Student: What is the target?

Tutor: A virion structural protein from an unclassified Caudoviricetes phage, possibly just one domain of it.

Student: Here is the target sequence: MSETLSVKRYIQASEIDDTLSDYIGRTFIVKRNGITTAVTLDKVKTNKIYLKRMGDRQDGFSLPRAEFGKYYQLAP

And the starting nanobody, numbered sequentially along its chain: QVQLVESGGGSVQAGGSLRLSCAASGYVSSINIVGWFRQAPGKEREGVAALIVGVGITYYADSVKGRFTVSLDNAKNTVYLQMNSLKPEDTALYYCAAATTIRGTWSNPKNYDYWGQGTQVTVSA

Co-folded model of the target and the binder:
Amino acid sequence: MSETLSVKRYIQASEIDDTLSDYIGRTFIVKRNGITTAVTLDKVKTNKIYLKRMGDRQDGFSLPRAEFGKYYQLAP
Amino acid sequence: QVQLVESGGGSVQAGGSLRLSCAASGYVSSINIVGWFRQAPGKEREGVAALIVGVGITYYADSVKGRFTVSLDNAKNTVYLQMNSLKPEDTALYYCAAATTIRGTWSNPKNYDYWGQGTQVTVSA
Repeated sequence: MSETLSVKRYIQASEIDDTLSDYIGRTFIVKRNGITTAVTLDKVKTNKIYLKRMGDRQDGFSLPRAEFGKYYQLAP
Repeated sequence: QVQLVESGGGSVQAGGSLRLSCAASGYVSSINIVGWFRQAPGKEREGVAALIVGVGITYYADSVKGRFTVSLDNAKNTVYLQMNSLKPEDTALYYCAAATTIRGTWSNPKNYDYWGQGTQVTVSA
């Protein structure tokens, strides 16, 4: 039986690090300074992760892979 | 399977307000993002607003920011689009869309799996 629209499960990025390339194109979220934002996984490199912001702007940025694993969660 | 039904469209004068509803039924727990789209005659369907379910992140097209608000009523499995300060250029058929996997940009219709049949909004000068 269906529950509600608001109950969701998120997976920490570190839990899927070994297979992270399979998630290129998927949305991840991060909560920082009380603000929750969404990004799209663009590229996975040995020590760097490349992301694009999901909003109207087409901004790309990168960060260390360890930081991505620590702070980001895979959206369902 | 998921079904979406829009309602609340109609005719208003410029400066007026309308609230659109998108009632979701079926396997609603599978829905992770809901988007509102619109299509005016002779134009491509464009993203208006979207809401990521659970965390509540919202997105808006620049043309509607400050005037439109998307919200969710969990108890009714219904997503709303409150449209204030309506302009003639807001005239369009408005669609509700939903996806089971959040992927790509919020404003691209191809990233959504389920669609309603639309509700007409007409704003006269």

Where does it sit?

Tutor: Across several target strands and loops, with CDR1 near K8, CDR2 near Y10, T36 and M54, and CDR3 beside R26 and T27. All structures and binding effects here are computed, not measured.

Student: What does G26A+S30Y+I57M do to affinity? In CDR1, G26 has no lasting partner and S30 grazes target K8; CDR2's I57 rests on target T36.

Tutor: It leaves predicted affinity about the same. M57 extends to target T37 and A38, but packing on target L5 is lost, perhaps cancelling any gain. We keep the starting design.

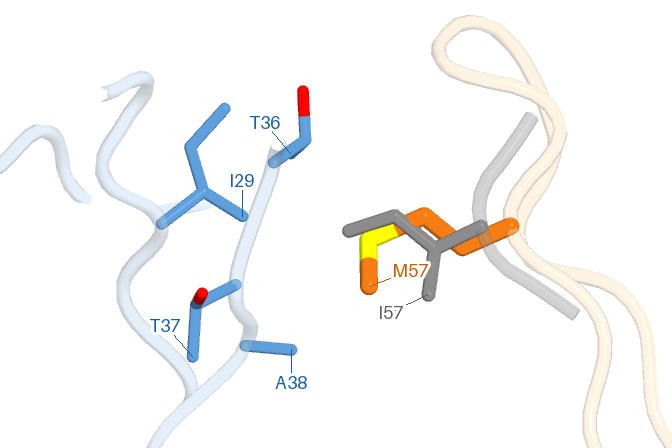
I57M beside target I29, T36, T37 and A38, with old side chains gray, new ones orange and target residues blue. Only one of the repeated predictions is pictured each time, with dashes for its possible hydrogen bonds; the text counts only contacts that most of the models share.

Student: What's G26R+I31T+N32V likely to do? In CDR1, I31 lies against target L5, while N32 hydrogen-bonds to target K8 and touches P76.

Tutor: Likely diminish binding. No reliable pose emerges, so the cause is uncertain, though threonine is less hydrophobic than isoleucine and valine cannot make asparagine's side-chain hydrogen bond.

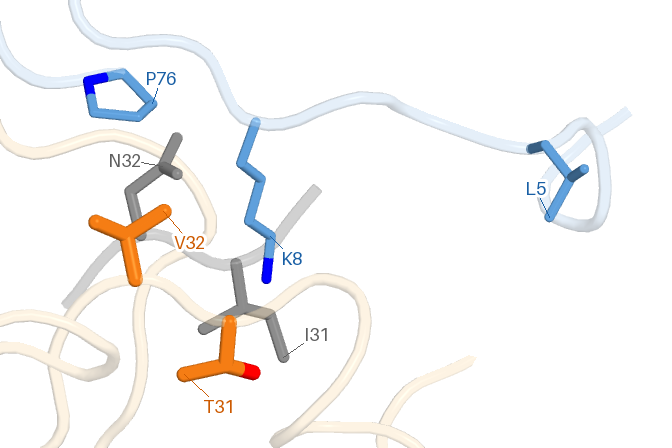
N32V and I31T with target L5, K8 and P76.

Student: Tell me whether N32G+I52L affects binding. It replaces N32 again, and CDR2's I52, which touches target M54.

Tutor: It seems to: predicted binding improves, making this the working design. G32 gives up its contacts, L52 keeps target M54, and binder V28 and I102 gain packing on target L5 and P76 respectively. Removing asparagine may let the loops settle closer.

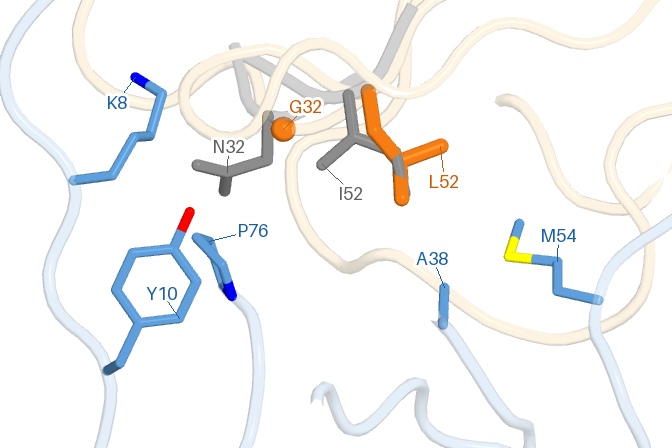
I52L and N32G with target K8, Y10, A38, M54 and P76.

Student: Is G26S+L52D+Y59R+R103D favourable? L52 and Y59 in CDR2 meet target M54, Y59 also bonding to its backbone and touching G55. CDR3's R103 lies against target R26.

Tutor: No, strongly unfavourable in the prediction, with no dependable pose. Putting charges against a hydrophobic methionine is a plausible cause, but no substitution is isolated.

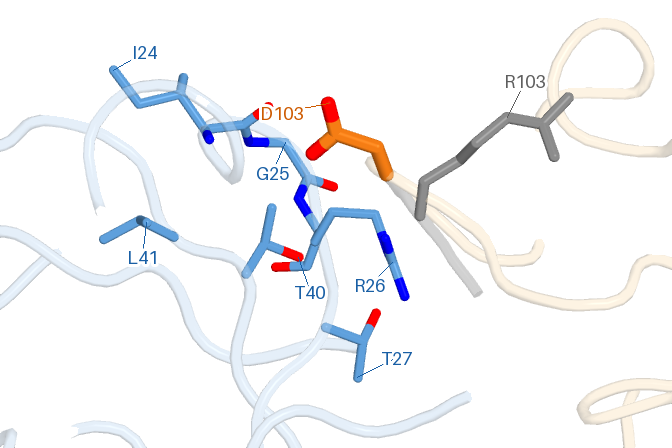
R103D laid onto the earlier pose, with target I24, G25, R26, T27, T40 and L41.

Student: Can G54D+V55F+I57L, all in CDR2, be regarded as beneficial? G54 skims target K8 and Y10, V55 touches Y10 and T36, and I57 touches T36 and T37.

Tutor: Yes, the predicted gain is large, and this becomes the working design. D54 forms a salt bridge with target K8 and a hydrogen bond to Y10. F55 nestles among target Y10, I29, A75 and P76, while L57 keeps T36. The pose shifts, bringing binder V53 and L72 onto target M1, and binder N74 to the backbone of target S2. Charge pairing and a ring filling a hydrophobic patch probably both help.

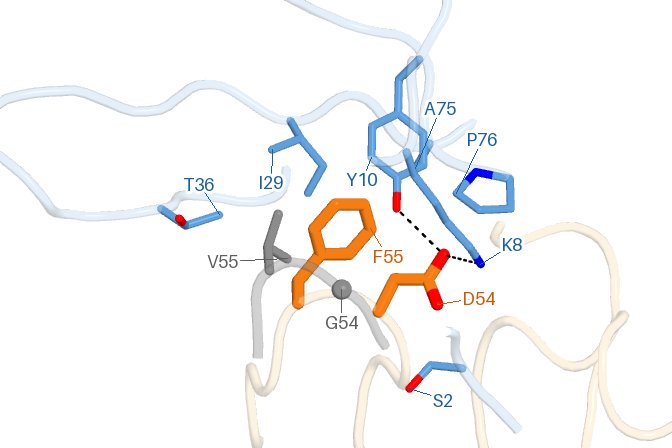
V55F and G54D with target S2, K8, Y10, I29, T36, A75 and P76.

Student: What does T101I+S107A do to affinity? In CDR3, T101 leans on target R26 and S107 has no regular partner.

Tutor: It sharply reduces predicted affinity, leaving no trustworthy pose. Both substitutions remove hydroxyls, which might support the loop's shape, but that is conjecture.

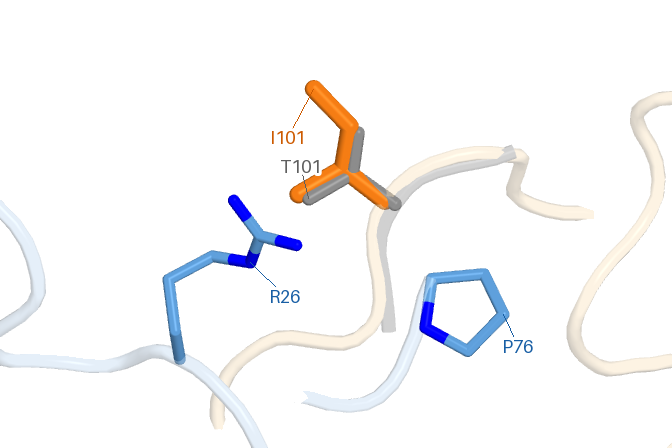
T101I laid onto the earlier pose, with target R26 and P76.

Student: What's T101V+I102A likely to do? Next to T101, I102 rests on target T27, and its backbone hydrogen-bonds to target T27 and P76.

Tutor: Likely diminish binding. V101 still touches target R26, and A102 keeps the backbone bonds but loses the T27 packing. Some contacts with target M1 and S2 also go. Valine is shaped like threonine, so the missing hydroxyl may matter.

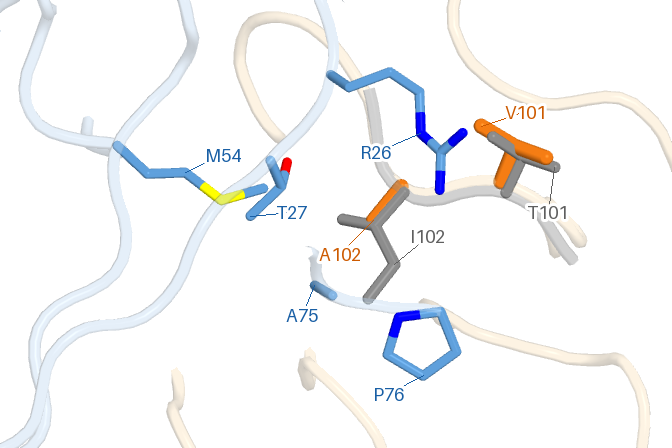
I102A and T101V with target R26, T27, M54, A75 and P76.

Student: Tell me whether S30R+T101V+I102A affects binding. It adds a change at S30, now without a steady partner.

Tutor: It seems to: predicted binding weakens. R30 finds no partner either, and contacts with target M1 and S2 slip. A102 does pack on target T27 here, so losing that contact cannot be the pair's whole problem.

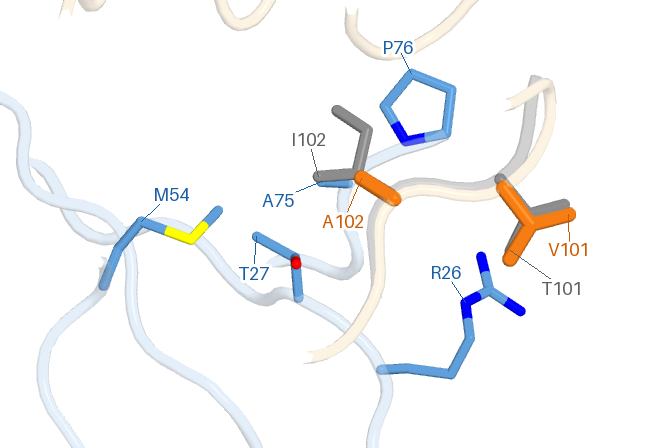
I102A and T101V beside target R26, T27, M54, A75 and P76.

Student: Is T101V+I102A+N108D favourable? N108, in CDR3, makes no lasting contact.

Tutor: No, it is predicted to be unfavourable. D108 stays unengaged, apparently offering nothing to offset the pair, and contacts with target M1 and S2 are again lost.

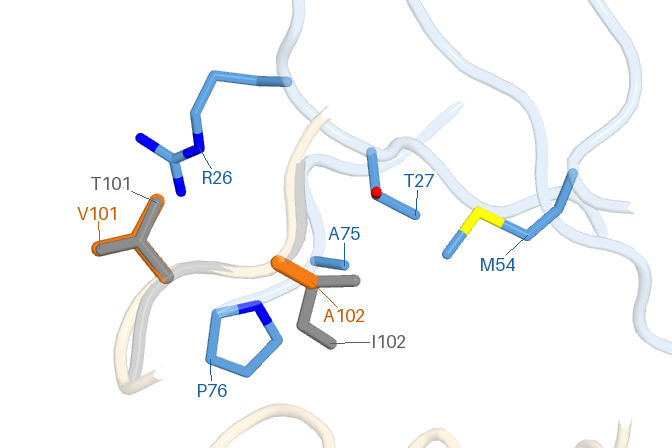
I102A and T101V near target R26, T27, M54, A75 and P76.

Student: Can V28T+T101V+I102A be regarded as beneficial? CDR1's V28 just brushes target M1.

Tutor: No, it is inconsequential in the prediction, so the working design stays. T28 still only brushes M1, while binder L57 gains target T37 and A38. V28T may offset the pair's cost, though its own contacts don't show how.

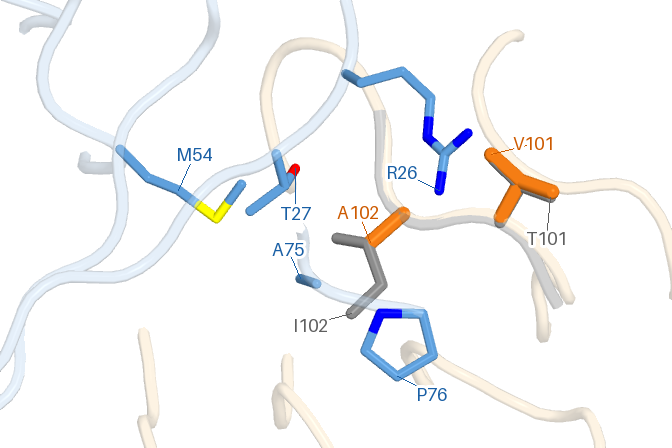
I102A and T101V alongside target R26, T27, M54, A75 and P76.

Student: What does D54G+F55V+T101S do to affinity? It changes the binder's partners for target K8, the Y10 patch and R26.

Tutor: It greatly reduces predicted affinity. G54 has no salt bridge, V55 retains only target Y10, and the pose shifts, although S101 still meets target R26. Undoing the earlier CDR2 changes probably explains much of this, but T101S may contribute.

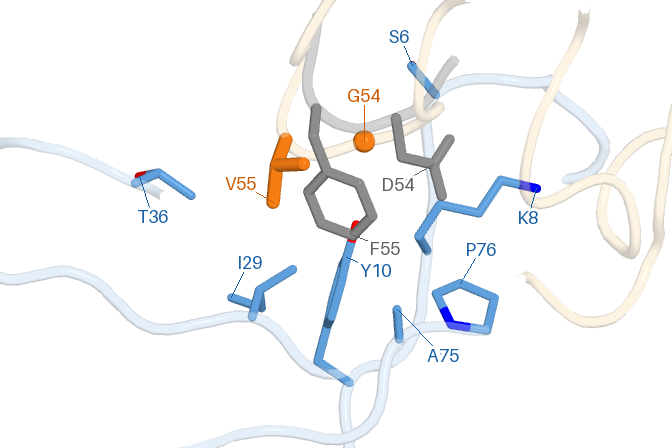
F55V and D54G with target S6, K8, Y10, I29, T36, A75 and P76.

Student: What's V28M+I31L+Y59H+S107E likely to do? V28 and I31 graze target M1, Y59 covers target M54 and G55, and S107 is free.

Tutor: Likely diminish binding a great deal. M28 and L31 make no steady contact, and H59 keeps target M54 but loses G55. E107 comes near target D56, so repulsion may add to the cost of a smaller ring.

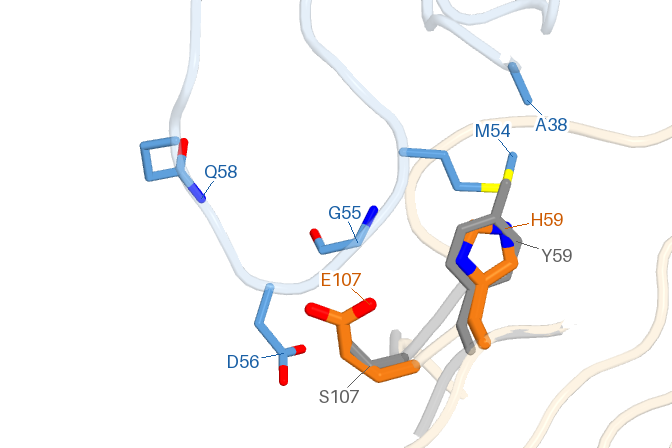
Y59H and S107E with target A38, M54, G55, D56 and Q58.

Student: Tell me whether I31L+F55M+T101I+I102T affects binding. These sit by target M1, the Y10 patch, R26 and T27, respectively.

Tutor: It seems to: predicted binding weakens markedly. T102 adds a hydrogen bond to the backbone of target P76, but M55 loses target A75 and P76. A flexible chain may fill that patch less well than a ring, and T101I was also in an earlier weakened design.

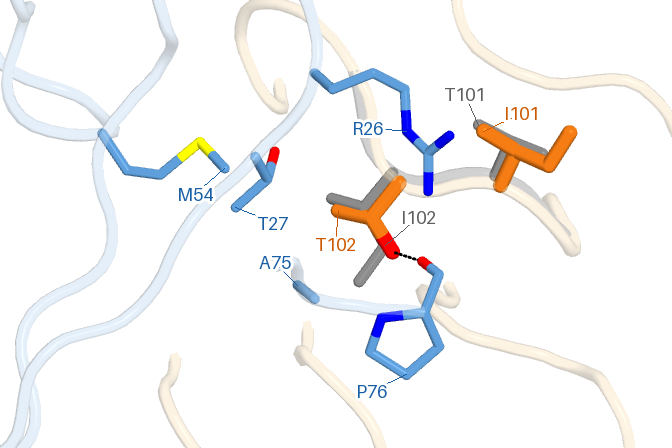
I102T and T101I with target R26, T27, M54, A75 and P76.

Student: Is D54T+T101G+T105S favourable? D54 holds target K8 and Y10, T101 touches target R26, and CDR3's T105 hydrogen-bonds to target Q58.

Tutor: No, the prediction is very unfavourable and gives no reliable pose. Threonine cannot form the salt bridge, and glycine may loosen CDR3; either could be responsible.

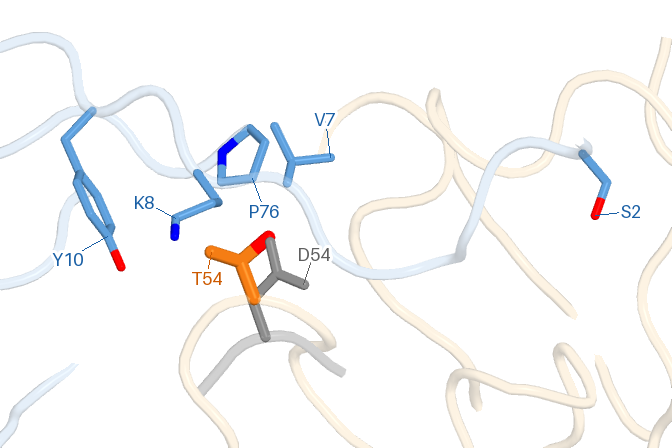
D54T with target S2, V7, K8, Y10 and P76.

Student: Can Y59L+S107D be regarded as beneficial? Y59 spans target M54 and G55, whereas S107 has no steady contact.

Tutor: No, it is predicted to be highly detrimental. L59 reaches only target M54, D107 skims target Q58, and binder L57 loses target T36. Again tyrosine goes and an acid arrives near an acidic target loop, so the two explanations remain entangled.

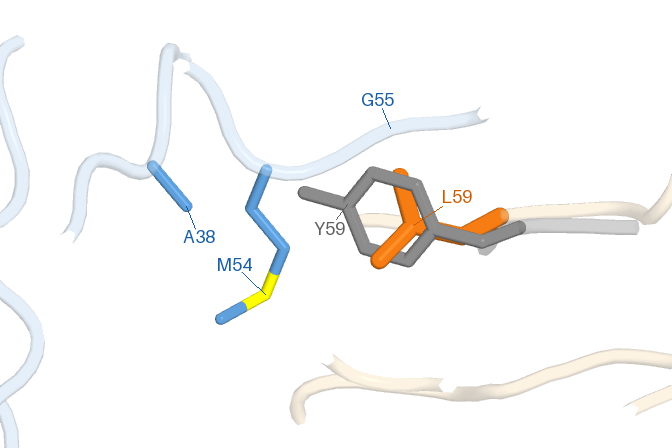
Y59L with target A38, M54 and G55.

Student: What does G32S+G56K+I102A+T105S do to affinity? The binder's G32 and G56 lack steady partners, I102 lies along target T27, and T105 bonds to target Q58.

Tutor: It raises predicted affinity, giving a new working design. S32 touches target P76 and hydrogen-bonds to its backbone, a plausible source of the gain. A102 keeps its contacts, and binder R103 adds a backbone bond to target T27. K56 is unengaged and S105 only grazes Q58. Alanine is evidently tolerated at 102, which casts suspicion on T101V in the earlier pair.

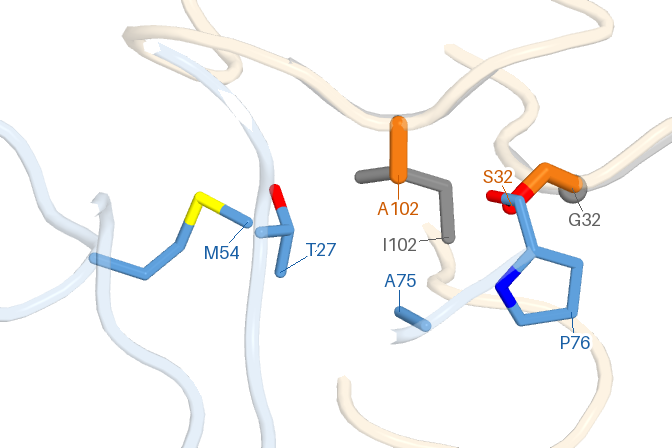
I102A and G32S with target T27, M54, A75 and P76.

Student: What's S32A+F55V+G104S+W106F likely to do? S32 bonds to target P76 and F55 fills the Y10 patch. In CDR3, G104 pairs with the backbone of target G25, and W106 covers target M54 and G55.

Tutor: Likely diminish binding severely, with no credible pose. Losing a hydroxyl, shrinking the aromatic residues and constraining a glycine position could each contribute.

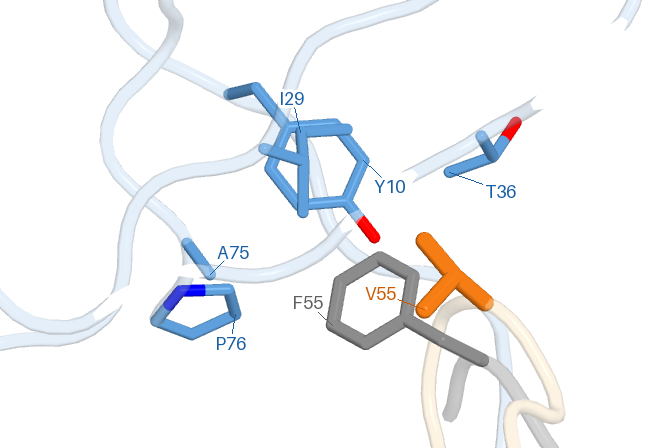
F55V with target Y10, I29, T36, A75 and P76.

Student: Which design is best overall?

Tutor: The one carrying N32S+I52L+G54D+V55F+G56K+I57L+I102A+T105S relative to the start. Its predicted binding is far better, and its interface is modelled with confidence.

Its sequence is: QVQLVESGGGSVQAGGSLRLSCAASGYVSSISIVGWFRQAPGKEREGVAALLVDFKLTYYADSVKGRFTVSLDNAKNTVYLQMNSLKPEDTALYYCAAATTARGSWSNPKNYDYWGQGTQVTVSA

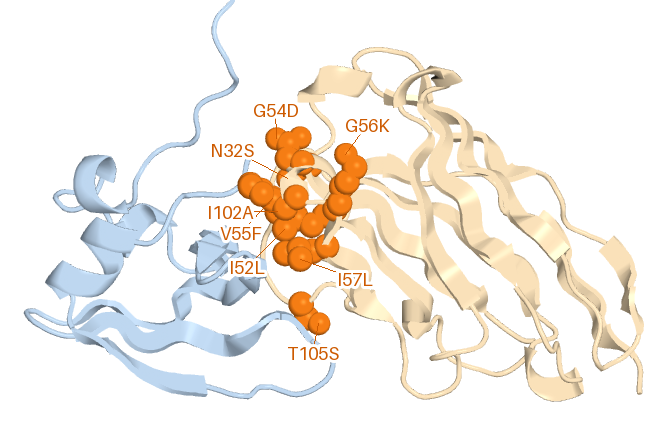
The final complex, with the target pale blue, the binder pale orange and side chains that differ from the start as orange spheres.

Student: So what does this target want from a binder?

Tutor: In CDR2, the predictions favor aspartate at 54 for target K8 and Y10, and phenylalanine at 55 for the patch of Y10, I29, A75 and P76. Leucine at 57 suits target T36 to A38, and tyrosine at 59 joins CDR3's W106 on target M54. In CDR1, a small serine at 32 can reach the backbone of target P76.

CDR3 holds target G25, T27 and P76 largely through its backbone, so alanine suffices at 102. The predictions favor keeping G104, and T101 against target R26; no design replacing that threonine improves.

They argue against shrinking the aromatic residues, removing the charge at 54, placing charges against target M54, or adding acids at 107 near target D56. Since substitutions come in groups, these preferences are inferences from combinations.